Scientist: What surface does this minibinder cover on its target, a recombinase family protein from a Planctomycetaceae bacterium?

The target sequence is: MNHKQPIRPAIYVRASSKGPVGTGAIASQVDALRARIRQDDLVLEGSFCFIDEGASGISSHRPALDRLRDQVAMGAVDRIYVHSPDRLAWNRDDYVLIIDDFQHFGIEIIFIDQALKGGPVEKPL

The 79-residue starting binder is: NSEEERLRRLYRQDKAEMVEYMRRRAEGEGSGRDAILSMIGAVATPELLRNLLENHADAVSPYVQWKMERLLERLEAQQ

Modelled complex:
């Protein structure tokens, strides 16, 4: 079973604001993430766009992140595109836990804000 | 805390009721999955986790099941 399969990308987006400001922030992130996936010669399936609206505090539920975690555990995702570390995690402790889990599943995580800054940034939030 | 005490009480009294409680809390709008996993971590023994994984794995999401497997591994490594 050594067939090479295409990399299966997903995007994760989070916005803390509601209403028109929050909607615009989501659309801007989605557009940028889709553009980067196109640059990587990959195809994003519509069902692999995970968005949490109005999720601003550590006590907030993140149902789209939970759905992404399930897809990862089922082996359906190879690479996750996120705008920046603060869109993925509440704080450094939360970040480490999320990254550690994804690393166990062999997930590659791409933060596109770091490429826009002209150099790699490896430090989490 | 009171959620940990409730989980322990349900386990002693009725494992099927405990499993349904965990499923509702993990899927509901209340605590979310991170809270349920934290409570499990606070009360879990290797015996509890083995029973859940062997007999009730389909009652929890794939990610929650994996987190329980990881916790069991850590607890057994401490023996």
């Amino acid at each position: 079973m050594n067939h090479k399969q295409p990399i299966r990308p997903a995007i994760y987006v989070r916005a803390s604001s509601k209403g028109p400001v929050g909607t615009g922030a989501i659309a801007s992130q989605v557009d940028a993430l889709r553009a980067r996936i196109r640059q990587d010669d990959l195809v994003l399936e519509g069902s692999f766009c995970f968005i949490d609206e109005g999720a601003s505090g550590i006590s907030s539920h993140r149902p789209a992140l939970d759905r992404l975690r399930d897809q990862v555990a089922m082996g359906a995702v190879d690479r996750i595109y996120v705008h920046s570390p603060d869109r993925l995690a509440w704080n450094r402790d939360d970040y480490v836990l999320i990254i550690d889990d994804f690393q166990h599943f062999g997930i590659e995580i791409i933060f596109i804000d770091q490429a826009l800054k002209g150099g790699p940034v490896e430090k989490p939030l | 805390n009171s959620e940990e005490e409730r989980l322990r009480r349900l386990y002693r009294q009725d494992k099927a009721e405990m499993v349904e409680y965990m499923r509702r809390r993990a899927e509901g709008e209340g605590s979310g999955r991170d809270a349920i996993l934290s409570m499990i971590g606070a009360v879990a023994t290797p015996e509890l986790l083995r029973n859940l994984l062997e007999n009730h794995a389909d009652a929890v999401s794939p990610y929650v099941q994996w987190k329980m497997e990881r916790l069991l591994e850590r607890l057994e490594a401490q023996q």

Colleague: It covers a mostly helical surface rich in aspartates, interspersed with arginine, histidine, methionine and phenylalanine. The binder meets it mainly through helices 3 and 5. All structures and binding outcomes here are computed predictions, not measurements.

Scientist: Binder R33, in helix 3, forms a salt bridge with target D70, rests against target D66 and hydrogen-bonds to its backbone. What does R33Y do?

Colleague: Predicted binding is greatly improved, and this variant becomes the baseline, the design that further edits build on. The tyrosine lies against both aspartates, with a backbone hydrogen bond to D66 and a hydrogen bond to D70. Its broad ring and polar tip probably fit this patch well enough to outweigh the lost charge pair. Binder D34 also comes near the like-charged target D94.

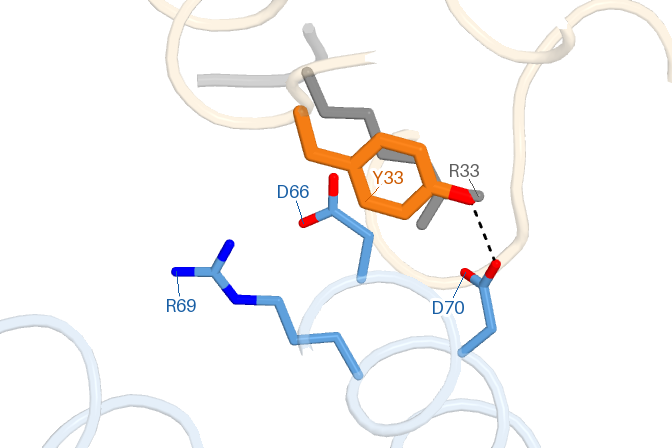
R33Y beside target D66, R69 and D70, with the old side chain in gray, the new one in orange and target residues in blue. Throughout, dashed lines are the polar contacts of just the one model drawn; the description keeps to bonds found in a majority of the models.

Scientist: With binder Y33 lying across target D66 and D70, what about Y33D?

Colleague: It is predicted to destabilize the complex severely, so tyrosine stays. The aspartate keeps its contact and backbone hydrogen bond with target D66, but puts negative charge beside both D66 and D70. Binder D34 now sits near D66 too. Repulsion likely compounds the loss of the ring.

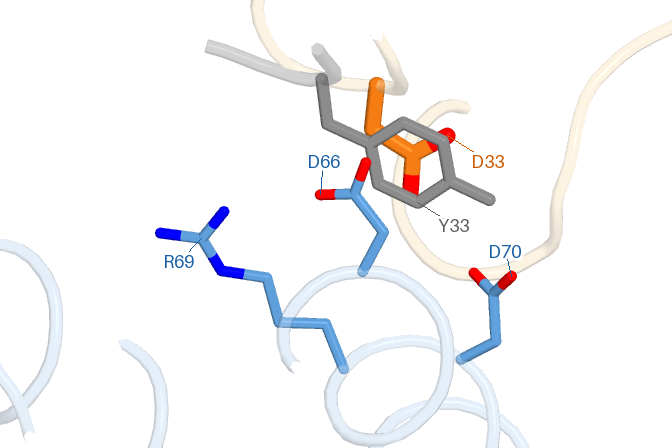
Y33D with target D66, R69 and D70.

Scientist: Binder P62, in helix 5, nestles against target D70 and M74. How does P62D fare?

Colleague: Predicted binding is sharply reduced, and the baseline keeps proline. The aspartate only grazes target D70, A73 and M74. A carboxylate is costly to strip of water, and seems a poor substitute for a compact nonpolar ring here.

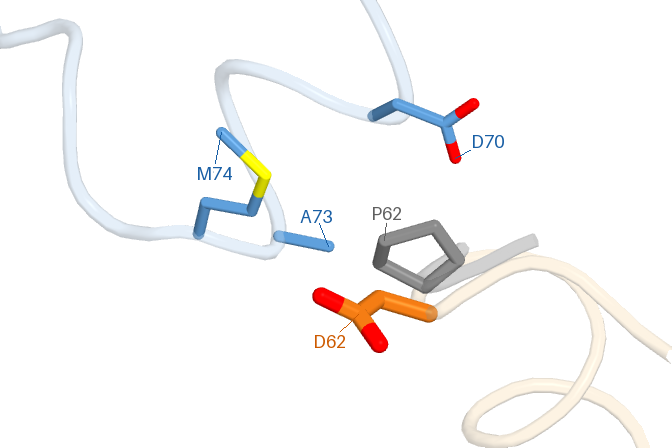
P62D with target D70, A73 and M74.

Scientist: Further along helix 5, binder W66 contacts target D101, H104 and F105. What happens with W66F?

Colleague: Predicted binding is essentially unchanged, so the edit is not adopted. Phenylalanine reaches the same residues, suggesting that a smaller aromatic side chain is enough for this patch.

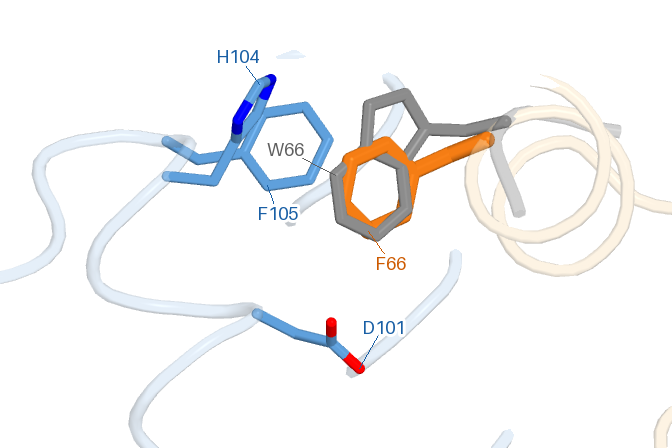
W66F with target D101, H104 and F105.

Scientist: Binder R6, in helix 1, has no consistent contact with the target. And R6I?

Colleague: It is predicted to stabilize the complex and joins the baseline. Isoleucine makes no lasting target contact either, so the contacts do not explain the gain.

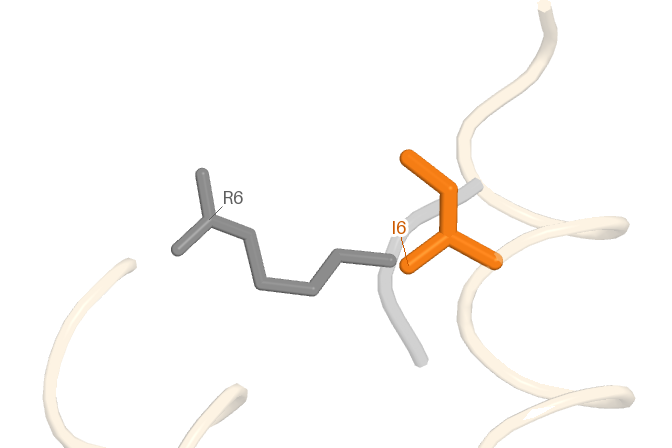
R6I, with no target residue close enough to draw.

Scientist: On this baseline, binder W66 still leans on target D101, H104 and F105. What does W66F give here?

Colleague: It leaves predicted binding about the same, and tryptophan remains. The phenylalanine covers the same patch. Elsewhere, binder G30 gains a backbone hydrogen bond to target H61, and binder R70 a salt bridge with target D100, but these additions bring no evident net benefit.

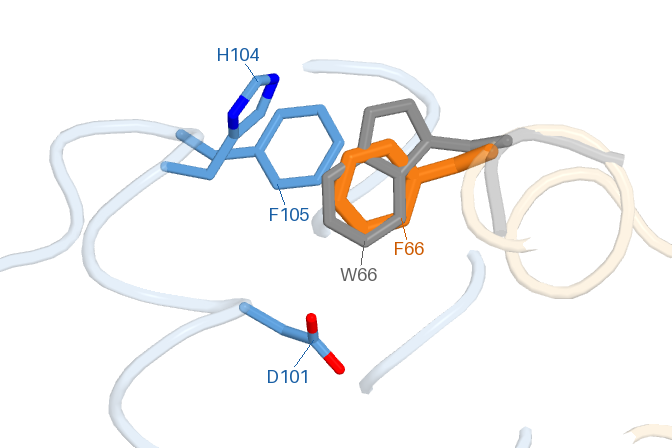
W66F beside target D101, H104 and F105.

Scientist: Binder K67, in helix 5, lies along target D101 and forms a salt bridge with it. What is the effect of K67R?

Colleague: There is no appreciable change in predicted binding, so lysine stays. Arginine retains the salt bridge, though not the close packing. The positive charge may matter more than the shape that carries it.

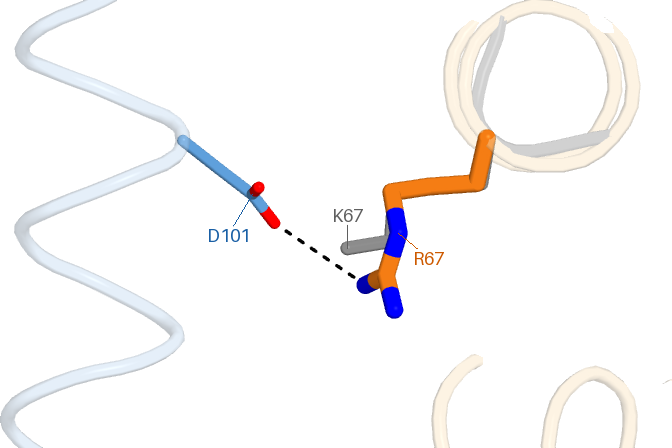
K67R with target D101.

Scientist: Back at binder P62, set against target D70 and M74, what does P62E do?

Colleague: Predicted binding is reduced, and the edit is dropped. Glutamate rests on target A73 and M74 but loses the packing against D70. Its extra methylene may recover some contact that aspartate cannot, which would fit the milder penalty, yet both acids bring negative charge to an already acidic surface.

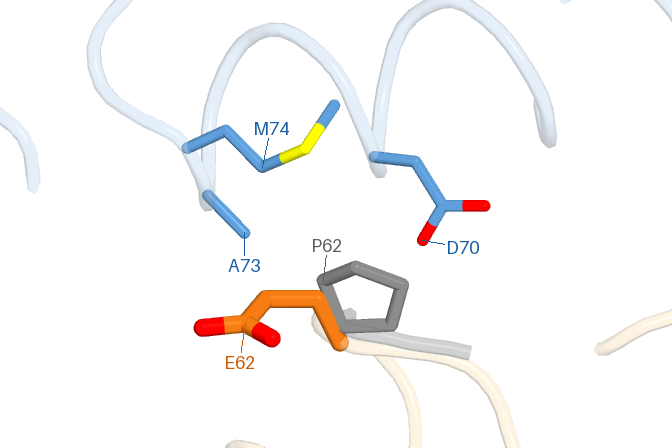
P62E with target D70, A73 and M74.

Scientist: Consider K15P+W66F. Binder K15, in helix 2, has no regular target contact, while binder W66 meets target D101, H104 and F105.

Colleague: Together they improve predicted binding, and both enter the baseline. The proline has no persistent target contact, the phenylalanine keeps the same partners, and binder R70 gains a salt bridge with target D100. W66F alone gives that bridge on the same baseline without a benefit, so K15P appears to make the difference, by itself or in combination. The contacts do not show how.

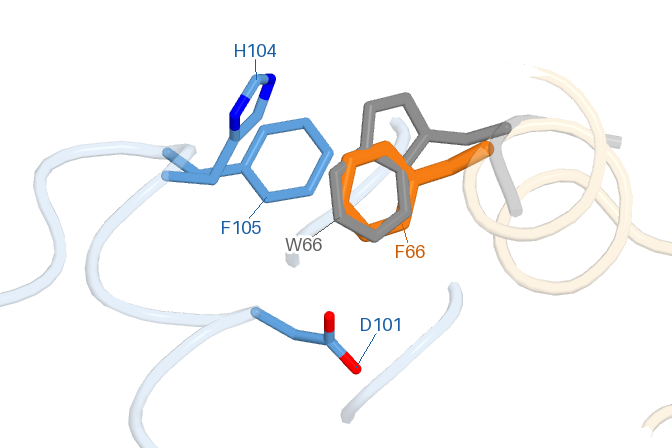
W66F with target D101, H104 and F105.

Scientist: Now next to binder F66, K67 still rests on target D101 and pairs with its charge. How does K67R fare in this setting?

Colleague: Predicted binding is again effectively unchanged, and the baseline keeps lysine. Arginine preserves the salt bridge to target D101, supporting the idea that either long, positive side chain serves.

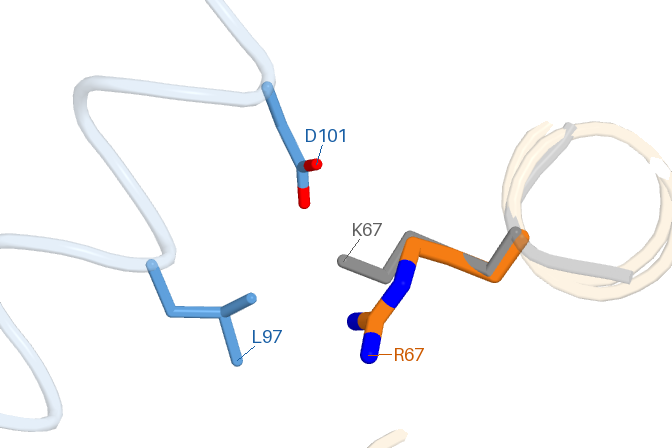
K67R with target L97 and D101.

Scientist: Binder E17 and R25 are in helix 2, and neither holds a contact with the target. What comes of E17A+R25Q?

Colleague: The variant is about level with the baseline in predicted binding, so neither edit is kept. The alanine and glutamine do not engage the target consistently either, which may be why removing these charges matters little.

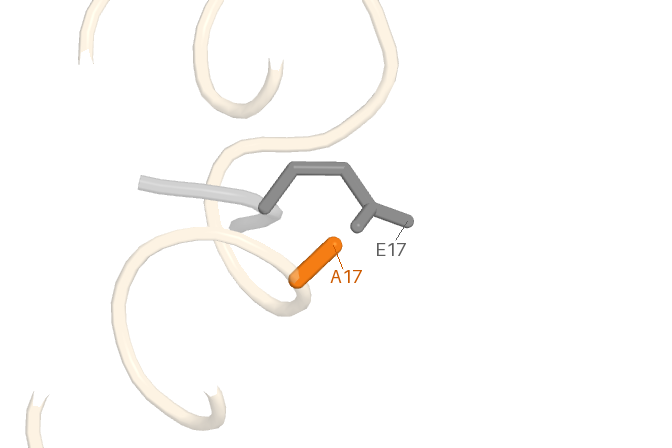
E17A, with no target residue near enough to show.

Scientist: Binder G32, in a loop, brushes target H61 and D66. Binder D34, in helix 3, forms salt bridges with target R62 and R69, while lying near target D94. What about G32L+D34N?

Colleague: The pair is predicted to destabilize the complex and is set aside. Leucine still only skims H61 and D66. Asparagine loses the salt bridges and scarcely reaches R69, although binder S31 gains a hydrogen bond to that arginine. Lost charge pairing is a plausible cause, but replacing a flexible glycine could also strain the loop, and this variant cannot separate the two.

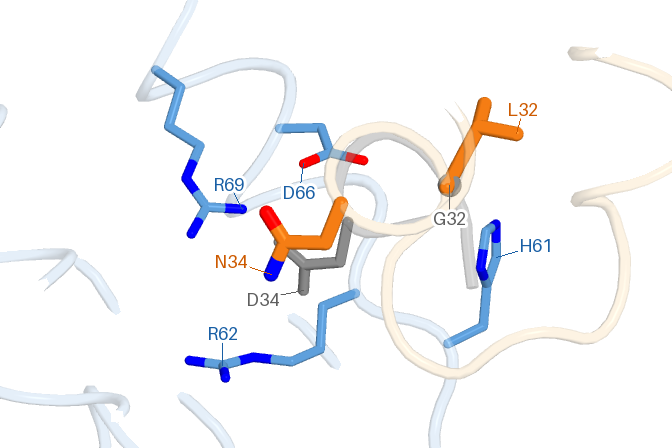
G32L+D34N with target H61, R62, D66 and R69.

Scientist: Binder K67 has both close contact and a salt bridge with target D101. What does K67Q do?

Colleague: It reduces predicted binding, so lysine remains. Glutamine hydrogen-bonds to D101, but a neutral amide apparently cannot replace the attraction between opposite charges that lysine and arginine both provide.

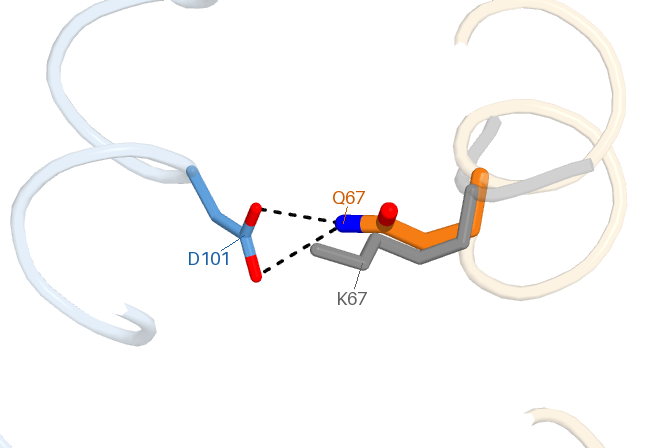
K67Q with target D101.

Scientist: Binder Y33 covers target D66 and D70 and hydrogen-bonds with each. What happens with Y33P?

Colleague: Predicted binding is greatly reduced, and tyrosine is retained. Proline rests against D66 alone, without the hydrogen bonds. Binder D34 loses its salt bridge with target R62, and binder Y63 its packing against target D101, while binder G30 gains a backbone hydrogen bond to target H61. Proline lacks both tyrosine's reach and a backbone NH, and the disturbance seems to spread across the interface.

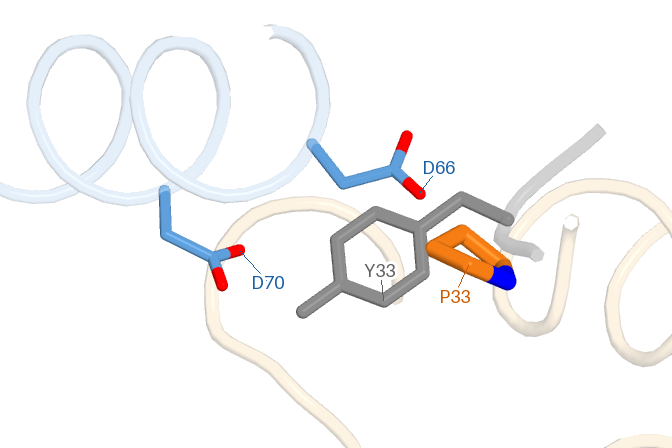
Y33P with target D66 and D70.

Scientist: Y33R+F66W restores two starting residues, where binder Y33 meets target D66 and D70, and binder F66 meets target D101, H104 and F105. How does it compare?

Colleague: It is predicted to destabilize the complex strongly, so the baseline stands. Arginine contacts D66 and forms a salt bridge with D70, while tryptophan occupies the usual patch. Binder G30 and S31 gain hydrogen bonds, but the salt bridges from binder D34 to target R62 and from binder R70 to target D100 disappear. Given the earlier single edits at these positions, losing the tyrosine is the likelier cause.

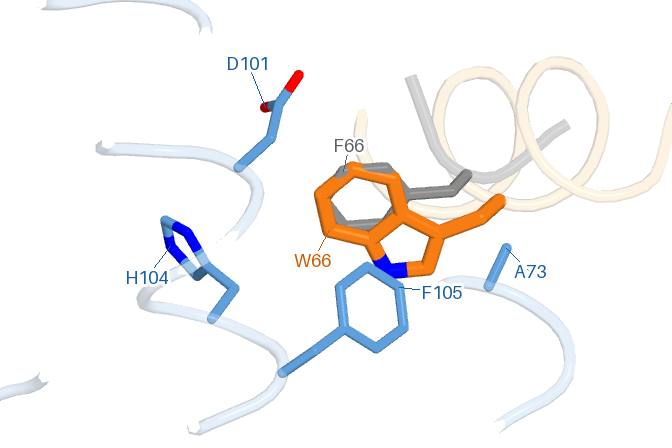
F66W with target A73, D101, H104 and F105.

Scientist: And K67V, replacing the binder lysine that lies against target D101 and pairs with it?

Colleague: Predicted binding falls steeply, and the edit is not kept. Valine hardly reaches D101. It offers neither the charge of lysine or arginine nor the hydrogen bond of glutamine, which probably explains the larger loss. Its branching near the backbone may also suit the helix poorly.

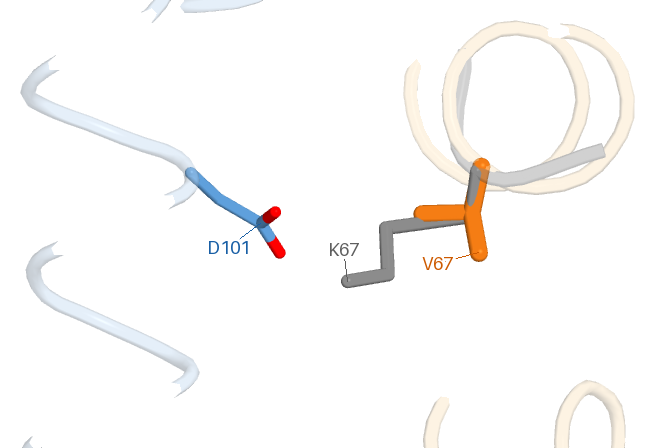
K67V with target D101.

Scientist: Which design comes out best overall?

Colleague: The one carrying R6I+K15P+R33Y+W66F. Its predicted binding is greatly improved over the start, and its interface is modelled with confidence.

Its sequence is: NSEEEILRRLYRQDPAEMVEYMRRRAEGEGSGYDAILSMIGAVATPELLRNLLENHADAVSPYVQFKMERLLERLEAQQ

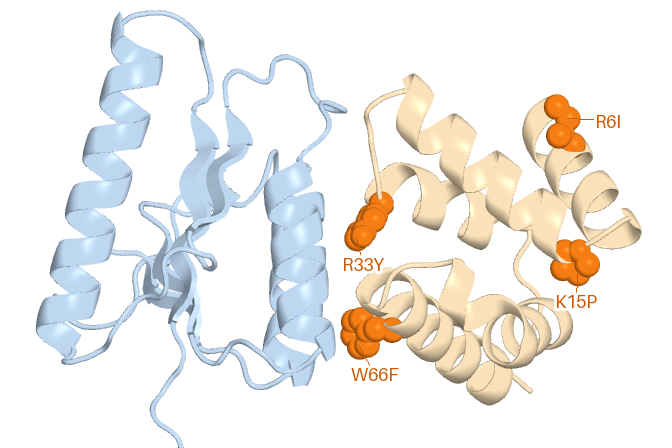
The whole final complex, with the target in pale blue, the binder in pale orange and side chains that differ from the start as orange spheres.

Scientist: So what does this target want from a binder?

Colleague: In binder helix 3, the predictions favor tyrosine at 33, packing against and hydrogen-bonding with target D66 and D70. An acid at binder position 34 pairs with target R62 and R69, though its contribution is not isolated.

In binder helix 5, they favor proline at 62 against target D70 and M74, phenylalanine or tryptophan at 66 against target D101, H104 and F105, and lysine or arginine at 67 opposite target D101. Binder S61 and Y63 add hydrogen bonds to target aspartates, and binder R70 pairs with target D100, but no variant probes them. Away from the interface, binder I6 and P15 are favored for reasons the contacts leave open.

The predictions argue against acids at binder positions 33 and 62, proline or arginine at 33, uncharged side chains at 67, and the G32L+D34N pair. Even on this acidic surface, positive charge is favored selectively: it suits target D101, while target D66 and D70 are better served by a ring that can also hydrogen-bond.